Biochemist: Which surface of the target, a phage head-tail adapter protein, does this nanobody cover?

The target sequence: MALKAYRETLNDGFLQYGYKKTERSEEGKRIGEKFHEEGKLAYKVMSLRDSDYKVVGVLTTGLDVKVKTLYPPSFRKINKNKLKVLIDGIEYDVIKADHDSNKQYLFFYLQQAVKSRE

The starting nanobody, numbered sequentially along its chain: QVQLQESGGGLVQAGGSLRLSCAASGSTFSDYTMGWYRQAPGKQRELVAVISDDNPMYADSVKGRFTISRDNAKNTVYLQMDSLRPEDTAVYYCNAKNRYNLLISYWGQGTQVTVSS

Predicted complex (target, then binder):
């Protein structure tokens, strides 16, 4: 029997990924934005390391959390422009979505989208 | 700072139902995503269901059979388990994860659920 690679259990919760779209009244008036889900994934929170800041091309700020998920096959077709992630009702911008070499895992590099205004 | 106490476990025949409860104390309930995890003998603990802002999400293995809900006034989260199967046998743990710092979470002591065939 060959040893099988141990698969990590992604147990920190579920995230939703998708896009924000303009919401309009029956008269066509803009009344806000609504999150439109493209998919849900179980995730694990990853510890941030100095190398993670280099991966996203930032030196000090802008990266709030990194999460690991399974790579869904449909993600190959996802337009990453303006992609959003929702975790526990908190909205994040996807700075980068990356994967391992065999596309077993997907990594989201996230910045909280609604921060205190300066 | 959050203390969690599970109750409602027991022995039930396959096809039966149980309702688990988890009472939380020590902090604002609304700041936490509440969840249920389970661990069968010899297996890793697995996520069953979570609820944040009355938005429930479920593991595929329990969708359509289990319902998570919460009562913020009582600081209590529930897991209604219907159509139980022998593979649902596990210790069930309540979890509270801080919505604003995903590294902060708390666990209960667990309650045994045993489903006989």
């Amino acid at each position: 029997m060959a040893l099988k690679a141990y698969r990590e259990t992604l147990n920190d919760g579920f995230l939703q990924y998708g896009y924000k779209k303009t919401e309009r009244s029956e008269e066509g008036k803009r009344i806000g934005e609504k999150f439109h889900e493209e998919g849900k994934l179980a995730y694990k929170v990853m510890s941030l390391r100095d190398s993670d800041y280099k991966v996203v091309g930032v030196l000090t700020t802008g990266l709030d959390v990194k999460v690991k998920t399974l790579y869904p096959p449909s993600f190959r077709k996802i337009n990453k422009n303006k992609l959003k992630v929702l975790i526990d009702g908190i909205e994040y911008d996807v700075i980068k979505a990356d994967h391992d070499s065999n596309k077993q895992y997907l990594f989201f590099y996230l910045q909280q989208a609604v921060k205190s205004r300066e | 700072q959050v203390q969690l106490q599970e109750s409602g476990g027991g022995l039930v025949q396959a096809g039966g139902s149980l309702r688990l409860s988890c009472a939380a104390s020590g902090s604002t309930f609304s700041d936490y995503t509440m969840g249920w995890y389970r661990q069968a003998p010899g297996k890793q603990r697995e996520l069953v269901a979570v609820i944040s802002d009355d938005n429930p999400m479920y593991a595929d293995s329990v969708k359509g059979r289990f319902t998570i809900s919460r009562d913020n006034a009582k600081n209590t989260v529930y897991l209604q388990m219907d159509s139980l199967r022998p593979e649902d046998t596990a210790v069930y743990y309540c979890n509270a994860k801080n919505r604003y710092n995903l590294l902060i979470s708390y666990w209960g002591q667990g309650t045994q659920v045993t489903v006989s065939s």

Structural biologist: A face of strands and adjoining loops. The nanobody's framework meets target N11, G13 and F14, and CDR2 also rests on F14. All three CDRs reach the target's acidic D88, and CDR3 covers its hydrophobic V45, I87 and I90. Every structure and binding effect we discuss is computed, not measured.

Biochemist: The starting nanobody is our baseline. Its K97, in CDR3, only grazes target D12, Y43 and D88. What does K to R at position 97 do to binding?

Structural biologist: It strengthens predicted binding, and this mutant becomes the baseline. Arginine lies against target D12, forming a salt bridge and a hydrogen bond to its backbone. That added bonding probably helps here, even though nanobody K63 now sits near the like-charged target K40.

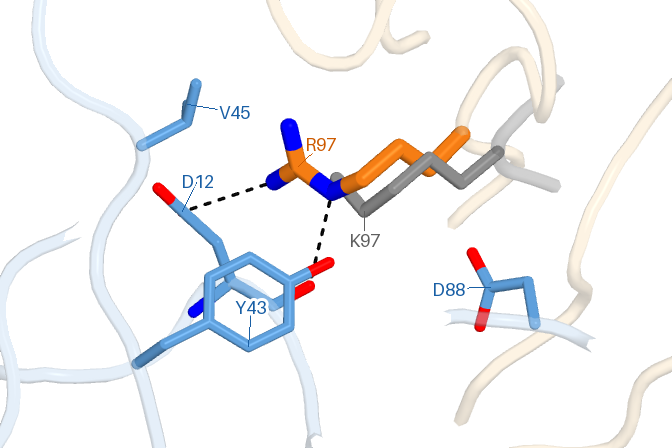
K to R at position 97, with the old side chain gray, the new one orange, and target D12, Y43, V45 and D88 blue. Throughout, dashed lines are the polar contacts of just the one model drawn; only those that persist from model to model count as bonds in the text.

Biochemist: R99 in CDR3 hydrogen-bonds to the backbone of target D88. Is the mutant with R to Y at position 99 tighter or looser than the baseline?

Structural biologist: Far looser, by prediction, so arginine stays. No reliable bound arrangement emerges, leaving no new contacts to read. Perhaps a rigid ring cannot reach the backbone as flexible arginine does.

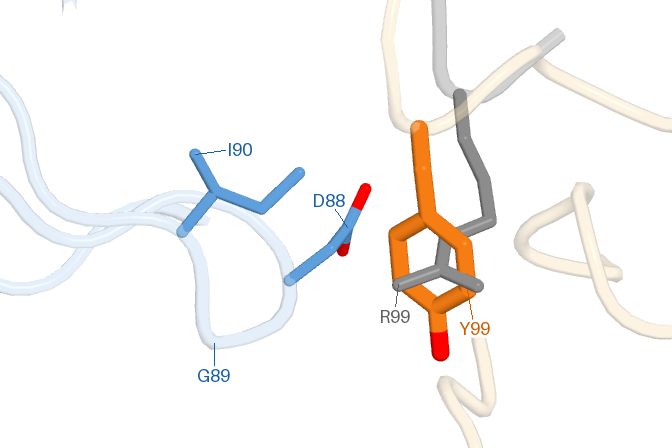
R to Y at position 99, beside target D88, G89 and I90.

Biochemist: L102 in CDR3 rests against target V45 and I87. Is L to M at position 102 a gain, a loss or neutral?

Structural biologist: A large predicted loss, and we keep leucine. The mutant cannot be placed on the target with confidence. Both residues are hydrophobic, so my guess is that leucine's branched shape matters.

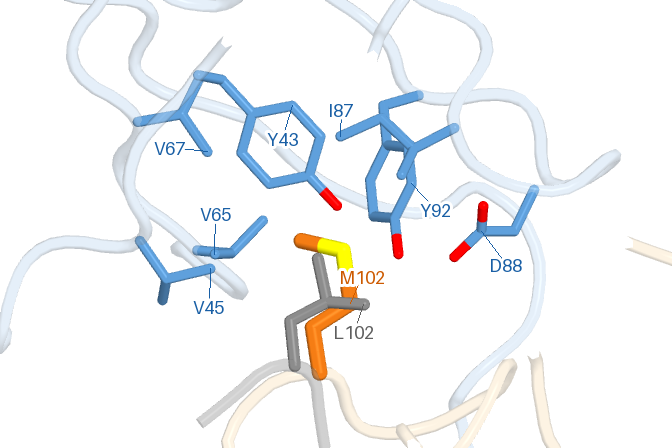
L to M at position 102, among target residues including V45, V65 and I87.

Biochemist: T33 in CDR1 touches target D88 and hydrogen-bonds to it. Which way does T to R at position 33 shift affinity?

Structural biologist: Upward, in the prediction, and the swap joins the baseline. Arginine still leans on target D88 but now hydrogen-bonds to the backbone of target D12. Its length probably lets it span the two, and its positive charge should suit both aspartates.

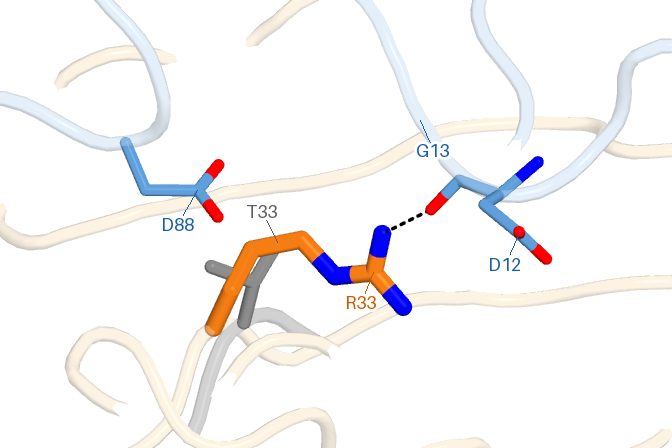
T to R at position 33, with target D12, G13 and D88.

Biochemist: In this baseline, Y100 of CDR3 lies against target I90 and R117. How does Y to P at position 100 affect binding?

Structural biologist: It weakens predicted binding, so tyrosine stays. Proline contacts target Q112, and its backbone hydrogen-bonds to target Y92. Those contacts apparently don't replace a broad ring resting on target I90, and proline may also constrain the loop.

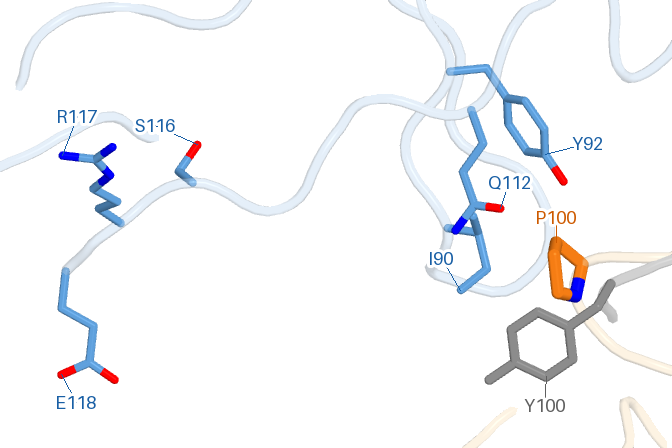
Y to P at position 100, near target I90, Y92, Q112 and R117.

Biochemist: Y58 in CDR2 only brushes target F14. Does Y to D at position 58 make a tighter or a looser binder?

Structural biologist: Neither; computed affinity roughly matches the baseline, which stands. The aspartate's backbone hydrogen-bonds to target K40, but that seems to add little.

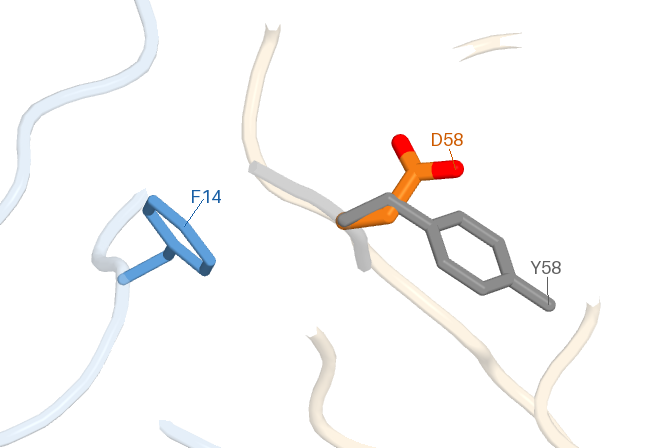
Y to D at position 58, beside target F14.

Biochemist: Take the same tyrosine, skimming target F14, and the opposite charge. How would you label Y to R at position 58?

Structural biologist: Neutral in the prediction, and not carried forward. Arginine hardly reaches target F14 either, which suggests that neither charge finds much to work with.

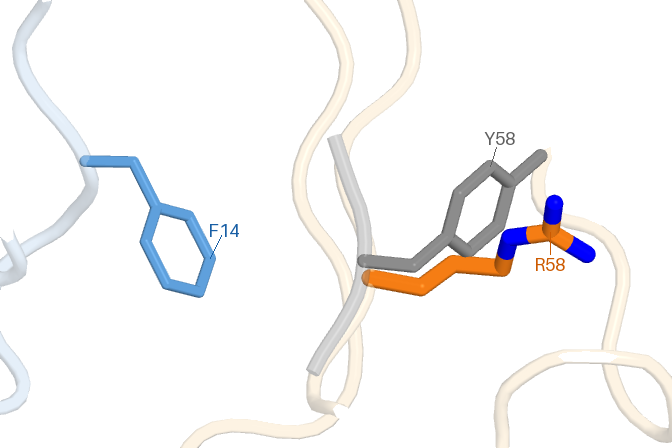
Y to R at position 58, beside target F14.

Biochemist: Nanobody R33 spans target D88 and the backbone of target D12. Where does R to N at position 33 send affinity?

Structural biologist: Sharply downward, as modelled, so arginine remains. Asparagine touches and hydrogen-bonds to target D88, much as threonine does, but the bond to target D12 is gone. It probably lacks both the reach and the charge.

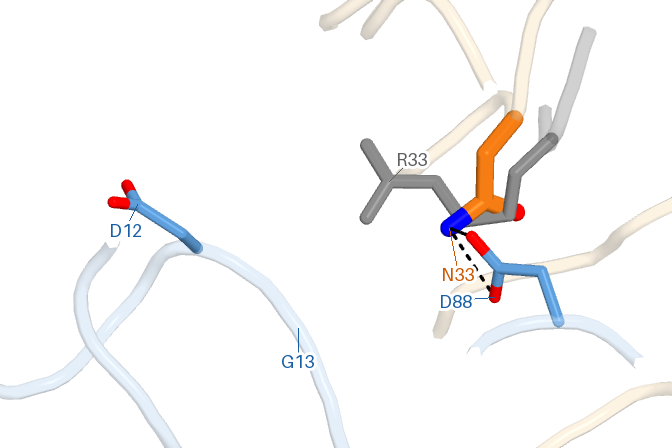
R to N at position 33, with target D12, G13 and D88.

Biochemist: Starting again from that arginine between the target's aspartates, what does R to V at position 33 do?

Structural biologist: It greatly weakens predicted binding, and the baseline holds. There is no dependable model of this complex, but valine's short, nonpolar side chain cannot supply a hydrogen bond or a charge, which may explain it.

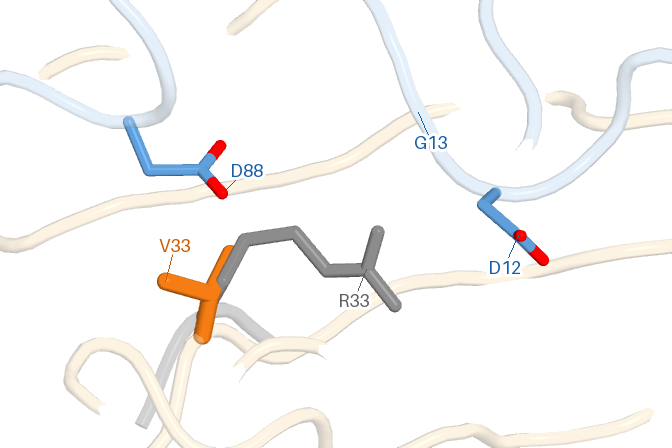
R to V at position 33, near target D12, G13 and D88.

Biochemist: Back to nanobody Y58 and its faint contact with target F14. Is Y to H at position 58 tighter or looser?

Structural biologist: Neither; expected affinity is about the same, so tyrosine stays. The smaller ring is just as marginal against target F14, so presumably little is lost or gained.

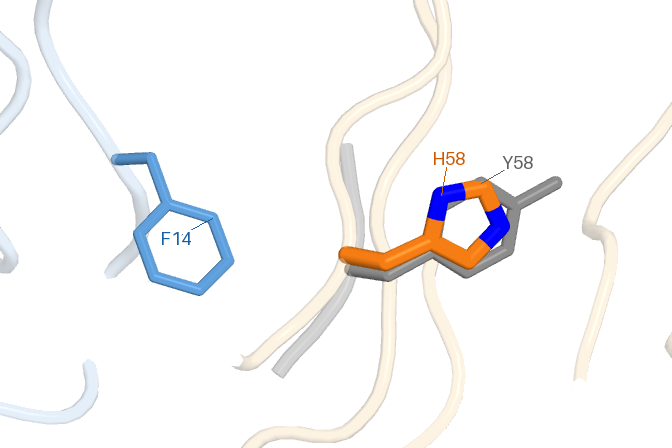
Y to H at position 58, next to target F14.

Biochemist: N55 in CDR2 scarcely meets target Q16. Gain, loss or neutral for N to E at position 55?

Structural biologist: Neutral, by prediction, and the baseline is unchanged. Glutamate also just skims target Q16, probably too peripheral for its charge to count.

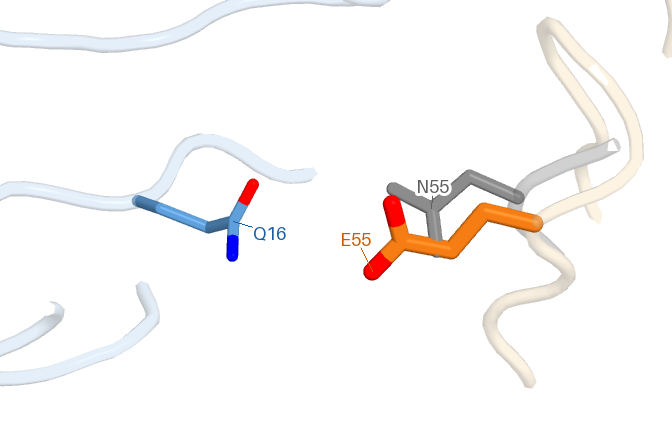
N to E at position 55, beside target Q16.

Biochemist: S52 in CDR2 sits against target D88. In which direction does S to T at position 52 move affinity?

Structural biologist: Downward; predicted affinity drops, so we keep serine. Yet threonine retains that contact and adds a hydrogen bond to target D88, while nanobody R99 settles against the same aspartate and nanobody L102 against target V65. The contacts don't explain this loss.

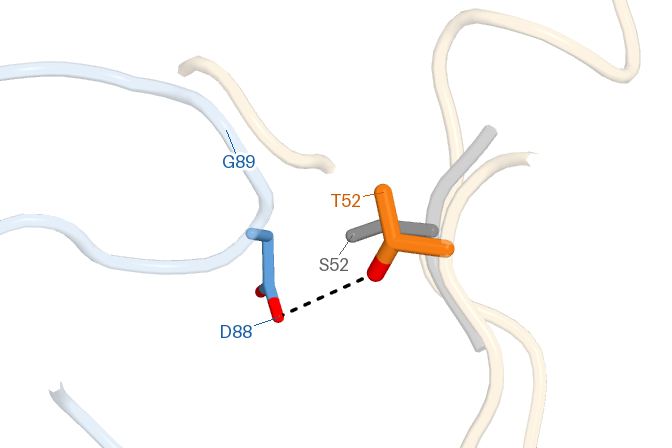
S to T at position 52, with target D88 and G89.

Biochemist: Nanobody R97 holds target D12 through a salt bridge and a hydrogen bond to its backbone. What does R to D at position 97 do to binding?

Structural biologist: It weakens modelled binding and is set aside. Aspartate loses both bonds and hardly meets target D12, plausibly because like charges repel. Elsewhere, nanobody M57 comes off target K40 and nanobody L103 off target V45. New contacts from nanobody R99 and L102, to target D88 and V65 respectively, apparently don't compensate.

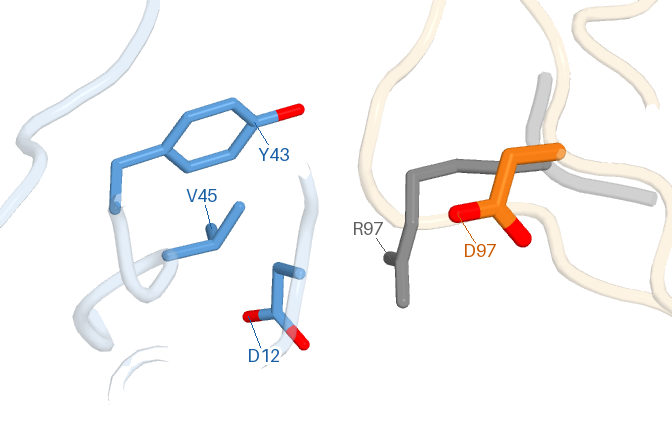
R to D at position 97, with target D12, Y43 and V45.

Biochemist: Nanobody R33 still links target D12 and D88. Is R to D at position 33 tighter or looser than the baseline?

Structural biologist: Far looser, the prediction says, so arginine stays. The bound position is too uncertain to describe, but a negative charge between two target aspartates is likely to be repelled.

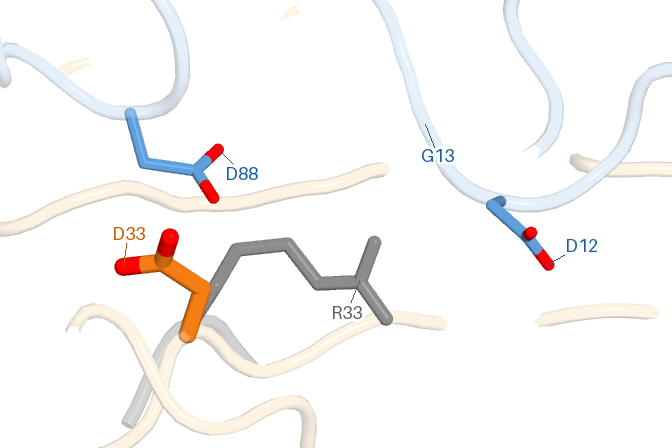
R to D at position 33, beside target D12, G13 and D88.

Biochemist: L103 in CDR3 rests on target V45. How would you label L to Y at position 103?

Structural biologist: A predicted gain, giving a new baseline. Tyrosine keeps target V45, adds target L48 and V65, and hydrogen-bonds to the backbones of target M46 and K66. Nanobody L102 shifts from target V45 to V65. The site seems to suit a ring that covers hydrophobic side chains while carrying a hydroxyl to the polar backbone.

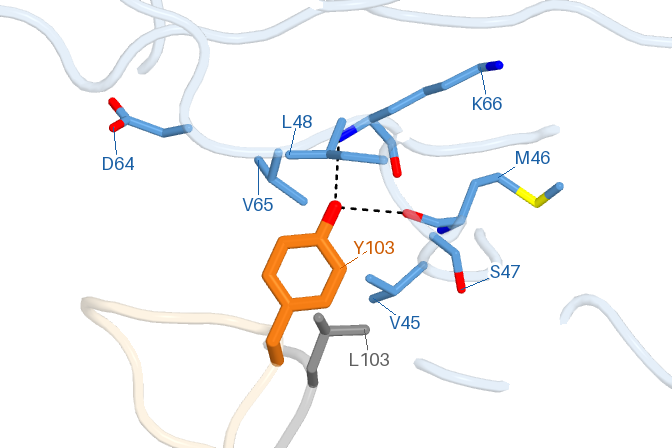
L to Y at position 103, among target residues including V45, M46, L48, V65 and K66.

Biochemist: In this baseline, nanobody R97 contacts target D12 and forms a salt bridge with it. Which way does the reversal, R to K at position 97, shift affinity?

Structural biologist: Neither way; computed affinity is about unchanged, and arginine stays. Lysine touches target D12 without the salt bridge. Arginine's bond to that backbone is already absent from this baseline, so its earlier advantage may fade once nanobody R33 and Y103 are present.

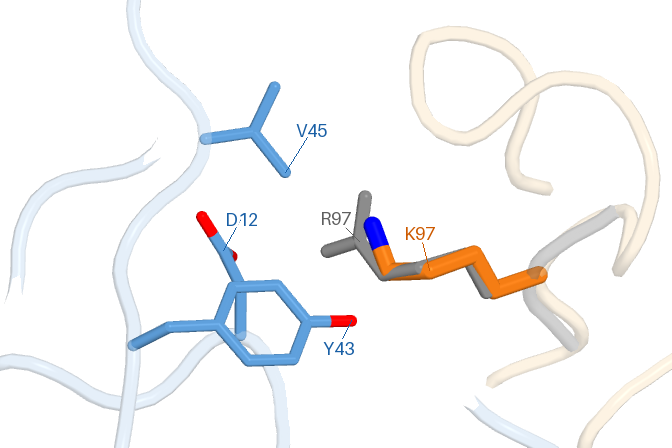
R to K at position 97, near target D12, Y43 and V45.

Biochemist: Nanobody Y58 still only grazes target F14. What does Y to M at position 58 do?

Structural biologist: Nothing notable; predicted binding holds steady, as does the baseline. Methionine makes the same glancing contact, so a flexible hydrophobic chain seems to offer nothing extra.

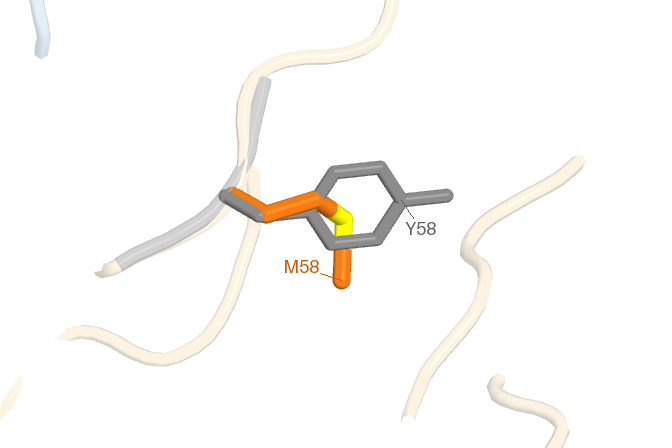
Y to M at position 58, with no target residue close enough to be drawn.

Biochemist: Its CDR2 neighbour A59 is also at the fringe of target F14. Tighter or looser with A to F at position 59?

Structural biologist: Neither, as modelled, so alanine remains. Even phenylalanine only brushes target F14, suggesting that this position is poorly placed for stacking rings.

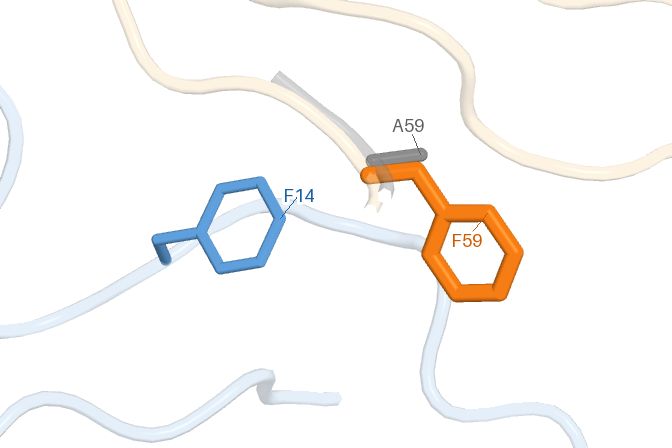
A to F at position 59, beside target F14.

Biochemist: Nanobody R33 bonds to the backbone of target D12 and leans on target D88. Is R to Y at position 33 a gain, a loss or neutral?

Structural biologist: A large predicted loss, so the swap is dropped. Tyrosine touches target D88 but loses the backbone bond, although nanobody R99 gains contact with target I90. Bulk apparently cannot substitute for arginine's flexible reach and charge.

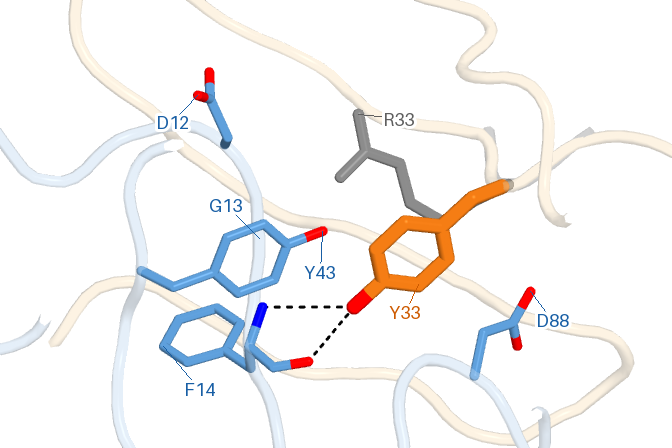
R to Y at position 33, with target D12, G13, F14, Y43 and D88.

Biochemist: Which design comes out best overall?

Structural biologist: The one combining K to R at position 97, T to R at position 33 and L to Y at position 103. It is predicted to bind far better than the start, with a confidently modelled interface.

Its sequence: QVQLQESGGGLVQAGGSLRLSCAASGSTFSDYRMGWYRQAPGKQRELVAVISDDNPMYADSVKGRFTISRDNAKNTVYLQMDSLRPEDTAVYYCNARNRYNLYISYWGQGTQVTVSS

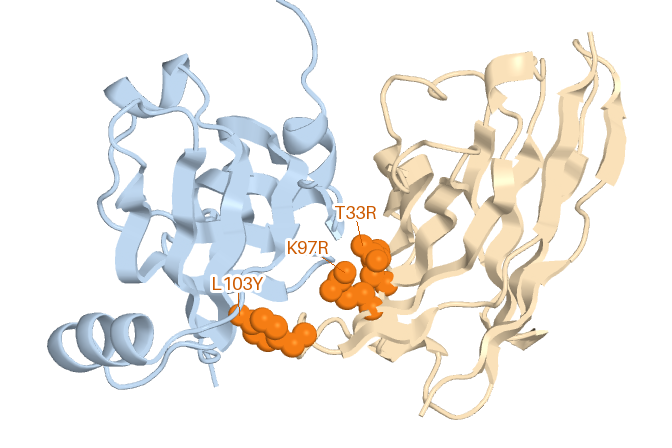
The whole final complex, with the target pale blue, the nanobody pale orange and the side chains that differ from the start as orange spheres.

Biochemist: So what does this target want from a binder?

Structural biologist: The predictions favor positive, hydrogen-bonding side chains around target D12 and D88: arginine at nanobody positions 33 and 99, and arginine or, in the final setting, lysine at 97. Over the target's hydrophobic patch, they favor nanobody Y100, L102 and Y103, the last also bonding to the target's backbone. Nanobody Y37, R45, L47, V50 and M57 cover the stretch from target N11 to F14, though no swap tests them.

On the nanobody, the swaps at 55, 58 and 59 make little difference. The predictions argue against aspartate at 97, threonine at 52 and proline at 100, and most strongly against tyrosine at 99, methionine at 102 and giving up arginine at 33.